The binder, a nanobody, covered a surface made largely of loops, with adjoining helices and strands, on a ToxN/AbiQ family toxin from a type III toxin-antitoxin system of Lachnospiraceae.

Target sequence: MALSFYDIDKEYVKYLQEGERNERGFTRVPNIEYPRNLPKFTCGVVLDVHEYKYYVPVSSYKMQKPDNILINIESERYNKVKGSLRFNYMFPVPDECINERIIADDPNKILLNLEWKFCNENEIRIRNKAKQTYSKVINKVNPSIVNNSCDFKLLERLCAEYQKQC

Starting nanobody: QVQLQESGGGVVGPGGSLRLACAFSGRVSSSYIMAWFRQTPGEERDFVAAISSNGKHTSYGDFVEGRFTITRDNAKNTVNLQMNFLKPEDTADYYCAASDGNNLFPEDFYWGQGTQVTVSS

The two are predicted to dock like this:
């Protein structure tokens, strides 16, 4: 099963952000809207827990952290770290709220193809990292990772609520 | 307009303490999340600490390990970072940051000018 890149419905992301903010005082669900950020995309499905399919944001952040994977690109044009997969910010998304990003139509298709290749060459590692991060957060292994990650169980409840309202 | 003014940086020996302060004004209000980030030359900004608008929720970066405490005083429009047991690895420019969206993702903050912290003998 291959990994792909996806855009997430803006209204769904706002719903998650508001729900998490109301409970925690913050949200860890990233902004995906212009103008503060360039449109962001995600890599998925990286984790399937019962009925919840998780997507991990692809970020330009290049610092190694315990719960990320650096995207290392080796080519004539790109021979260094270009970003990261940030698993502590992954979140569940219903099938109705995703749209596959068409790499061939993107102005950055060369870089996106290399990133896509990286993700699929590292599929097992990516899926294992997602599973490990999920387990650490839900089992509260470390207060720091719990505080710095999306509240996966809360977001699962919000995801289910959003689907019922549709 | 968002205006953030950091102070309290300086030079301290290993194991020492510093207290950073940030005054906020303009469009930044008591309804904003306040945070601290740090940056060494050639690296991305790294999350240090955040505090919710009402002060009831805090979050800390992994490397903090219980050594730093973020607090805020909405009456004075200030946020503070008490840094104890400082290590050479804590040497960085420290930035006060504010978010009206309550998101802790680094790209979503408004930034101050920074204050240098140097930990060396």

However plausible they seem, all structures and binding effects described here were computed, not measured. Residues are numbered sequentially along each chain rather than by an antibody scheme.

The nanobody's CDR3 loop lay along the target, with Asn102 and Leu104 pairing backbone to backbone with target Thr27, and Phe105 resting on target Pro30 and Tyr89. CDR2 covered target Arg24 to Phe26, while the framework reached target Tyr61, Lys62, Met63 and Lys65. Each variant was made from, and compared with, the working design, meaning the best one found up to that point.

## Variant 1

The substitutions I33V, N103V and E107D had a large positive predicted effect. In CDR3, Glu107 had formed a salt bridge with target Lys40, whereas the shorter Asp107 hydrogen-bonded to target Ser59 and the backbone of Ser60. Val103 stayed against target Thr27 without asparagine's hydrogen bond to the Val29 backbone. In CDR1, Val33 lost isoleucine's contact with target Phe26. The aspartate may have fitted its polar site better, although no substitution was tested alone. All three were carried forward.

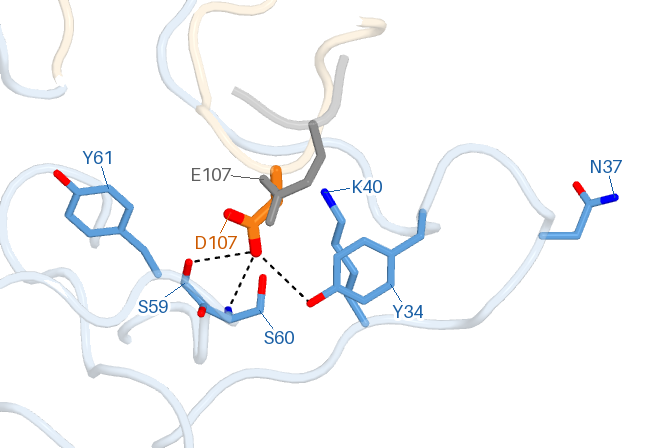
E107D near target Lys40, Ser59 and Ser60, with the old side chain gray, the new one orange and target residues blue. Here and below, any dashes link polar atoms that lie close in one sampled model; the description keeps to bonds found in a majority of the models.

## Variant 2

For H57W, G101Y and D107Q, the predicted effect was strongly negative. His57 in CDR2 had covered target Arg24 to Phe26, the Gly101 backbone had bonded to target Arg21, and Asp107 had held target Ser59 and Ser60. Larger side chains may have crowded these sites, but the variant could not be placed reliably, so its contacts were unknown.

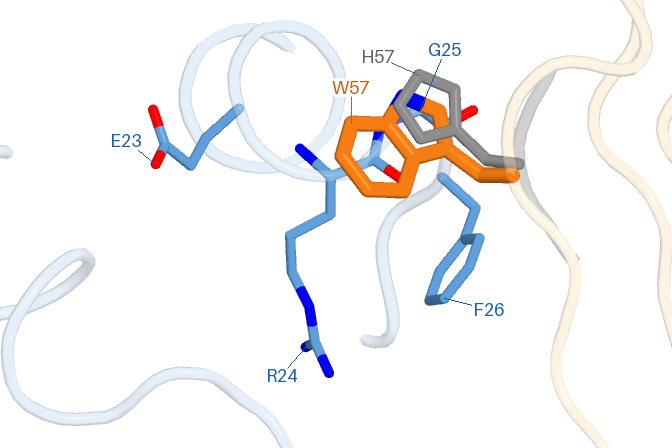
H57W, overlaid on the working design's pose, beside target Arg24, Gly25 and Phe26.

## Variant 3

Combining S59I, F105L and D108T gave a large negative predicted effect. The binder gave up the Ser59 hydroxyl that had bonded to target Arg28, the ring that had lain on target Pro30, Pro57 and Tyr89, and the Asp108 charge that had paired with target Lys40. No dependable binding mode emerged to show what replaced them.

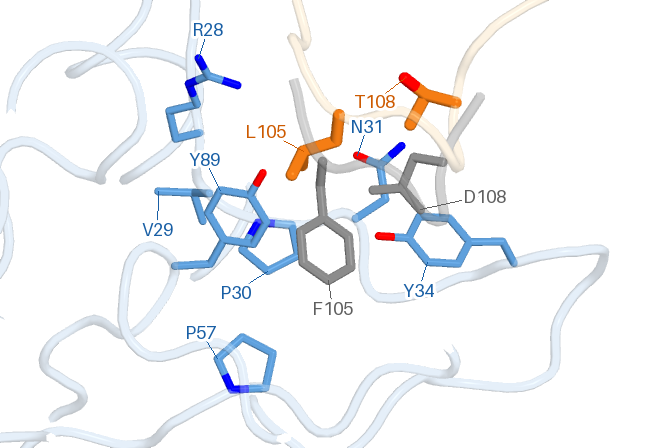
F105L and D108T with target Pro30, Asn31, Pro57 and Tyr89.

## Variant 4

The predicted effect of S52D, G101R and D107G was strongly negative. Ser52 in CDR2 had only grazed target Gly25. Arginine at 101 may have been repelled by target Arg21, and glycine at 107 had no side chain to offer target Ser59 and Ser60. These remained inferences, because the modelled complex was uncertain.

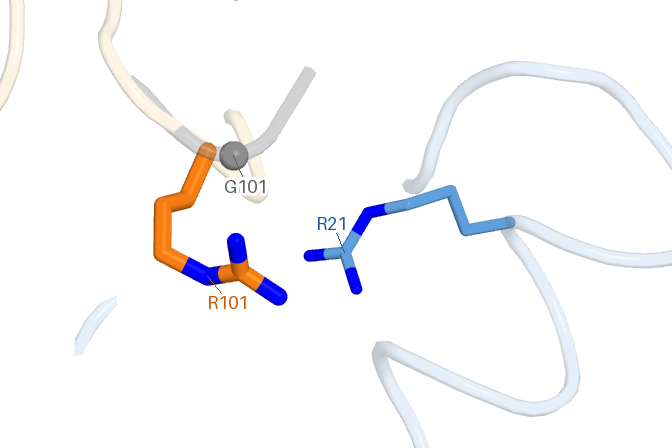
G101R beside target Arg21, superimposed on the working design's pose.

## Variant 5

With N102L, F105S and D108L, the predicted effect was large and negative. Asn102 had lain against target Arg21 and Phe26. Serine at 105 was probably too small to cover the target's proline and tyrosine patch, and leucine at 108 could not form a salt bridge with target Lys40. The new contacts could not be assigned.

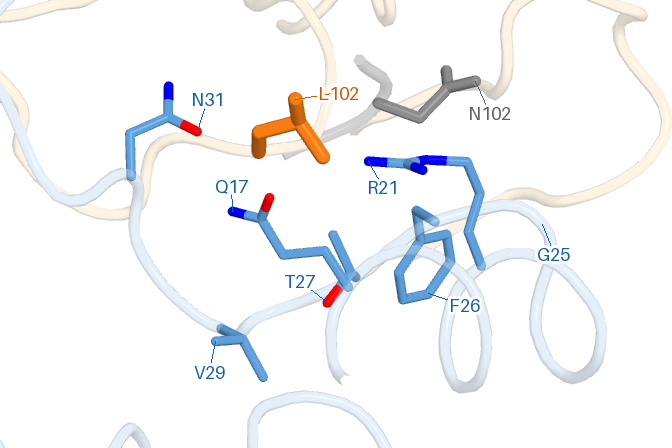
N102L, laid onto the working design's pose, near target Arg21, Phe26 and Thr27.

## Variant 6

V33L, N102D and F105Y together had a positive predicted effect. Leu33 brushed target Phe26, which valine had not reached. Asp102 preserved the contacts with target Arg21, Phe26 and Thr27, and Tyr105 those with target Pro30, Pro57 and Tyr89. A negative charge beside Arg21 may have helped, but such similar contacts did not identify the cause. This variant became the working design.

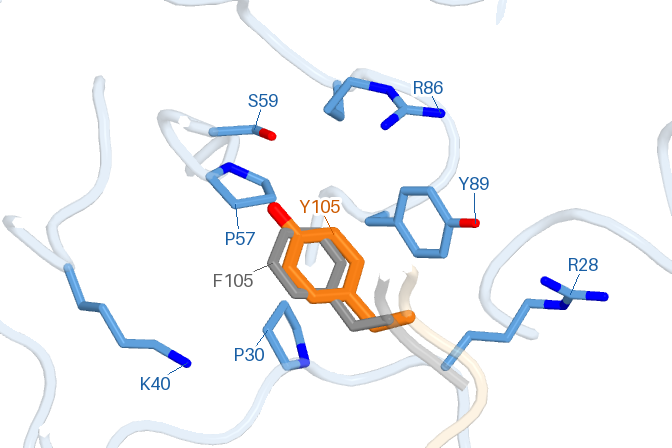
F105Y among target Pro30, Pro57, Arg86 and Tyr89.

## Variant 7

D102F, V103T and Y105F produced a strongly negative predicted effect. Phe102 kept the backbone pairing with target Thr27 but left Phe26, and neighbouring Gly101 lost its hydrogen bond to target Arg21. Thr103 bonded to the target Val29 backbone, and Phe105 additionally touched target Ser59 and Arg86. Exchanging a small acid for a bulky ring near Arg21 may have outweighed those gains.

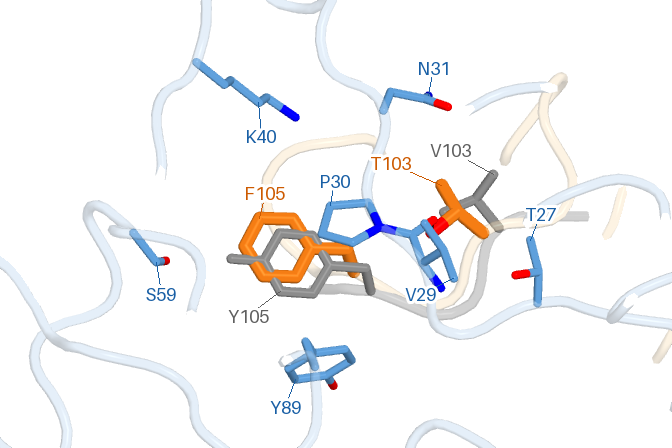
Y105F and V103T with target Thr27, Val29, Pro30 and Tyr89.

## Variant 8

For N54D, L104V and Y105F, the predicted effect was negative. Position 54 in CDR2 made no lasting contact before or after. Val104 retained leucine's contacts with target Phe26, Thr27 and Arg28, and Phe105 retained those of tyrosine. The smaller valine may have filled its site less well, but the contacts did not explain the result.

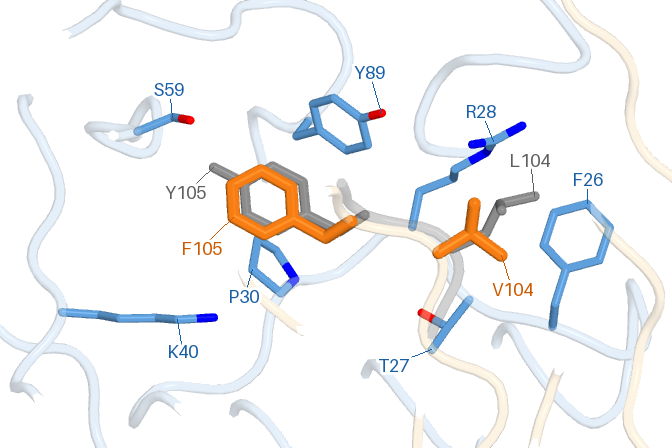
Y105F and L104V beside target Phe26, Arg28, Pro30 and Tyr89.

## Variant 9

Introducing S59L, Y105M and D107Q had a large negative predicted effect. Binder Leu59 replaced a hydrogen bond to target Asn147 with packing against Asn147 and Phe26. Met105 no longer reached target Pro57, and Gln107 left target Ser59 for Tyr61 and Arg86. Asp102 also lost target Phe26, and Asp108 its bond to the target Asn31 backbone, suggesting that CDR3 sat less snugly.

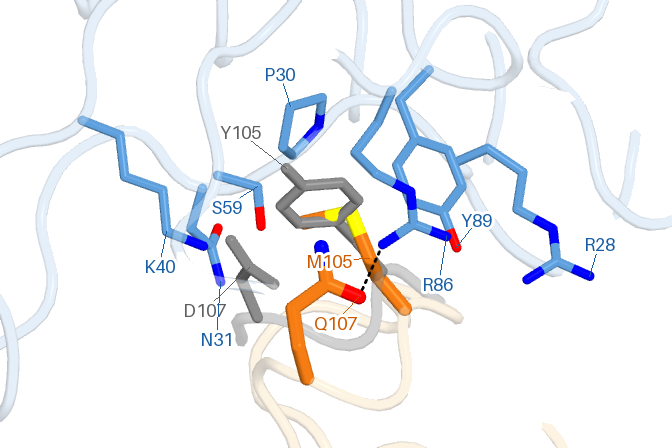
Y105M and D107Q near target Pro30, Ser59, Arg86 and Tyr89.

## Variant 10

Y105F, P106Q and D107T were strongly negative in their predicted effect. Phe105 touched target Lys40 in place of Pro57, and Gln106 met target Tyr61, whereas proline had only skimmed Tyr89. Thr107 lost the hydrogen bond to target Ser59, and Asp108 lost its own to the target Asn31 backbone. New polar contacts from the framework apparently did not compensate.

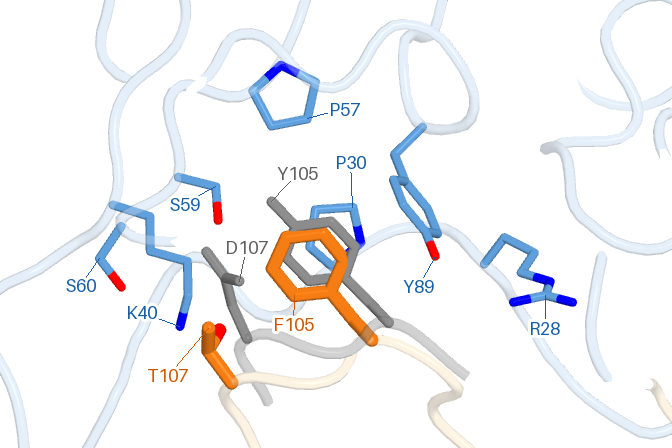
Y105F and D107T with target Pro30, Lys40, Ser59 and Tyr89.

## Variant 11

The predicted effect of S59R, Y105W and D107P was large and negative. The side chains that had bonded to target Asn147 and Ser59, from binder positions 59 and 107 respectively, were both replaced. Tryptophan may have been too large for the patch at target Pro30, and proline may have strained CDR3, but there was no trustworthy structure to check.

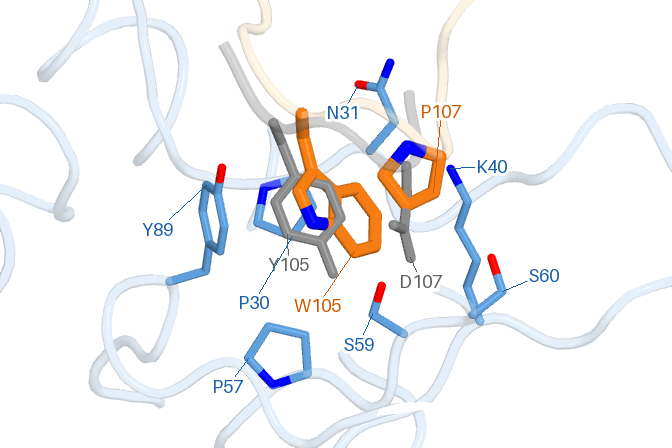
Y105W and D107P near target Pro30, Pro57, Ser59 and Tyr89.

## Variant 12

D102N, V103N and Y105F, all returns to starting residues, had a negative predicted effect. Asn102 kept target Phe26 and Thr27 but no longer lay against Arg21. Asn103 touched target Thr27 as valine had, and Phe105 lost target Pro57. The result was consistent with a preference for an acid beside Arg21, without isolating it.

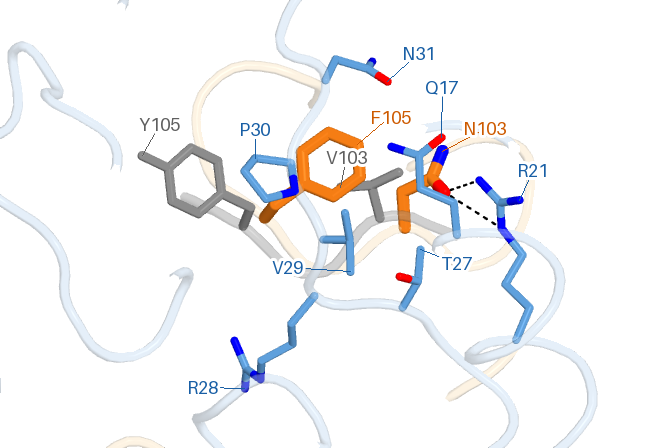
Y105F and V103N beside target Thr27, Val29 and Pro30.

## Variant 13

With G101E, Y105Q and F109H, the predicted effect was strongly negative. Phe109 in CDR3 had made no consistent target contact. Glutamate added a side chain where the binder backbone had met target Arg21, and glutamine removed the ring from target Pro30, Pro57 and Tyr89. Either could have mattered, but the binder's placement was unresolved.

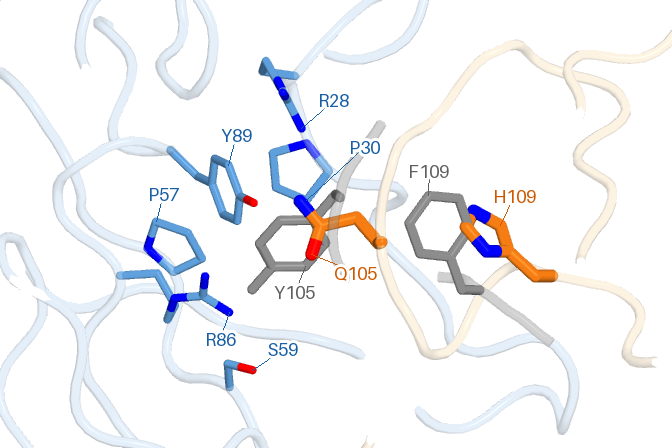
Y105Q and F109H with target Pro30, Pro57 and Tyr89.

## Variant 14

G101H, D102P and D107V gave a large negative predicted effect. Gly101 and Asp102 had used their backbones to bond to target Arg21 and Thr27, a geometry that histidine and a rigid proline might not have allowed. Valine could not reproduce the Asp107 hydrogen bond to target Ser59. No reliable complex was obtained.

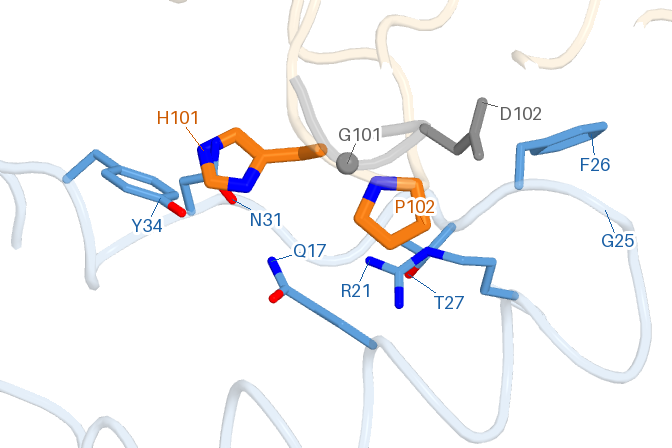
D102P and G101H, overlaid on the working design's pose, near target Arg21, Phe26 and Thr27.

## Variant 15

For D100F, D102R and P106E, the predicted effect was strongly negative. In the working design, Asp100 and Pro106 had made little or no target contact, whereas Asp102 had lain against target Arg21 and Phe26. Reversing the charge beside that arginine was a plausible cause, though the new arrangement was too uncertain to interpret.

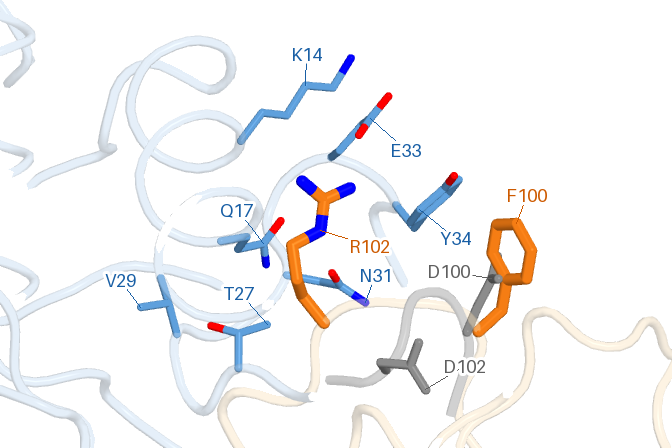
D102R and D100F, superimposed on the working design's pose, near target Gln17, Thr27 and Asn31.

## Variant 16

Together, V103A, Y105S and P106N had a large negative predicted effect. Ala103 left target Thr27 and only grazed Asn31. Ser105 kept target Tyr89 but lost both prolines, and Asn106 found no steady partner. The binder also shifted on the target, perhaps because the smaller side chains at 103 and 105 no longer held CDR3 in place.

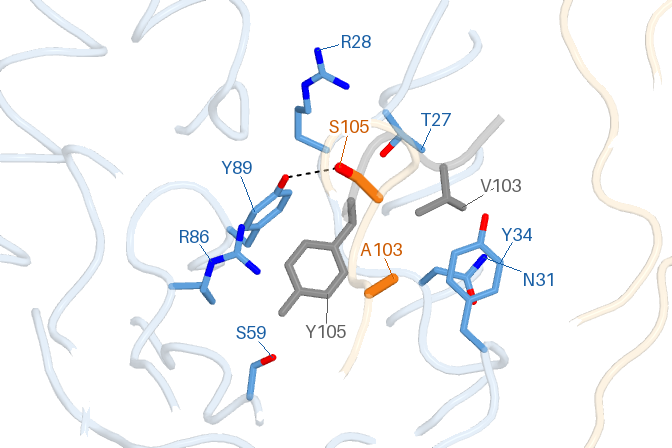
Y105S and V103A with target Thr27, Asn31 and Tyr89.

## Variant 17

The predicted effect of L104I, Y105F and P106S was positive. Ile104 preserved the packing against target Phe26 and Arg28 and the backbone pairing with Thr27. Phe105 lay on target Pro30 and Tyr89, exchanging Pro57 for Arg86. Where proline had hardly engaged the target, Ser106 met Tyr61 and hydrogen-bonded to Arg86. That added polar contact may explain the gain, although it was not tested separately. All three substitutions were kept.

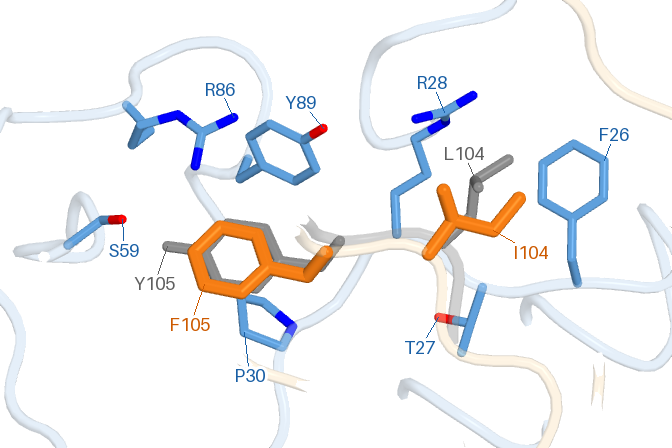
Y105F and L104I among target Phe26, Arg28, Pro30, Arg86 and Tyr89.

## The resulting design

Variant 17 was the best design overall, with a large positive predicted effect relative to the start. It carried I33L, N102D, N103V, L104I, P106S and E107D.

Final sequence: QVQLQESGGGVVGPGGSLRLACAFSGRVSSSYLMAWFRQTPGEERDFVAAISSNGKHTSYGDFVEGRFTITRDNAKNTVNLQMNFLKPEDTADYYCAASDGDVIFSDDFYWGQGTQVTVSS

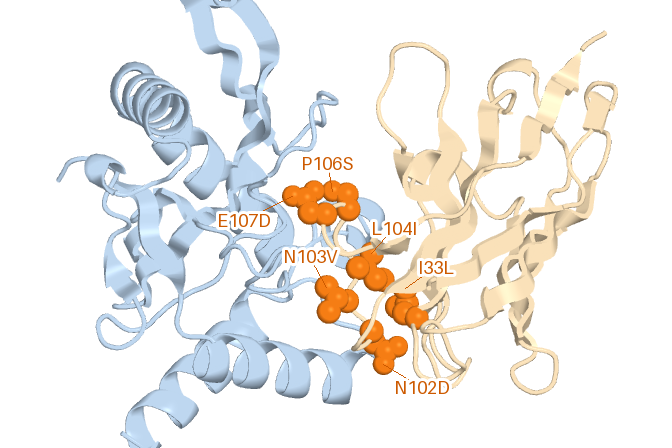
The whole final complex, with the target pale blue, the binder pale orange and side chains that differ from the start as orange spheres.

The predictions favored an interface carried by binder residues 101 to 108. It was supported by binder His57 and Ser59 over the target stretch from Arg24 to Arg28, and by framework residues 43 to 46 against target Tyr61, Lys62, Met63 and Lys65. Because substitutions always came in groups, the preferences at single positions are inferences.

Near target Arg21, the predictions favored glycine at 101 and a small, preferably acidic, residue at 102. Along target Phe26 to Arg28, they favored valine at 103 and isoleucine or leucine at 104, with the backbone pairing to Thr27 intact. Target Pro30 and Tyr89 suited phenylalanine or tyrosine at 105, with neither clearly superior. Short polar side chains suited the remainder: serine at 106 for target Arg86, aspartate at 107 for target Ser59 and Ser60, and aspartate at 108 for target Asn31 and Lys40.

The changes to avoid were those seen only in variants predicted to bind much less well: a large side chain at 101, a hydrophobic, basic or proline residue at 102, tryptophan or a non-aromatic residue at 105, bulkier residues at binder positions 57 and 59, and loss of the acid at 107 or 108.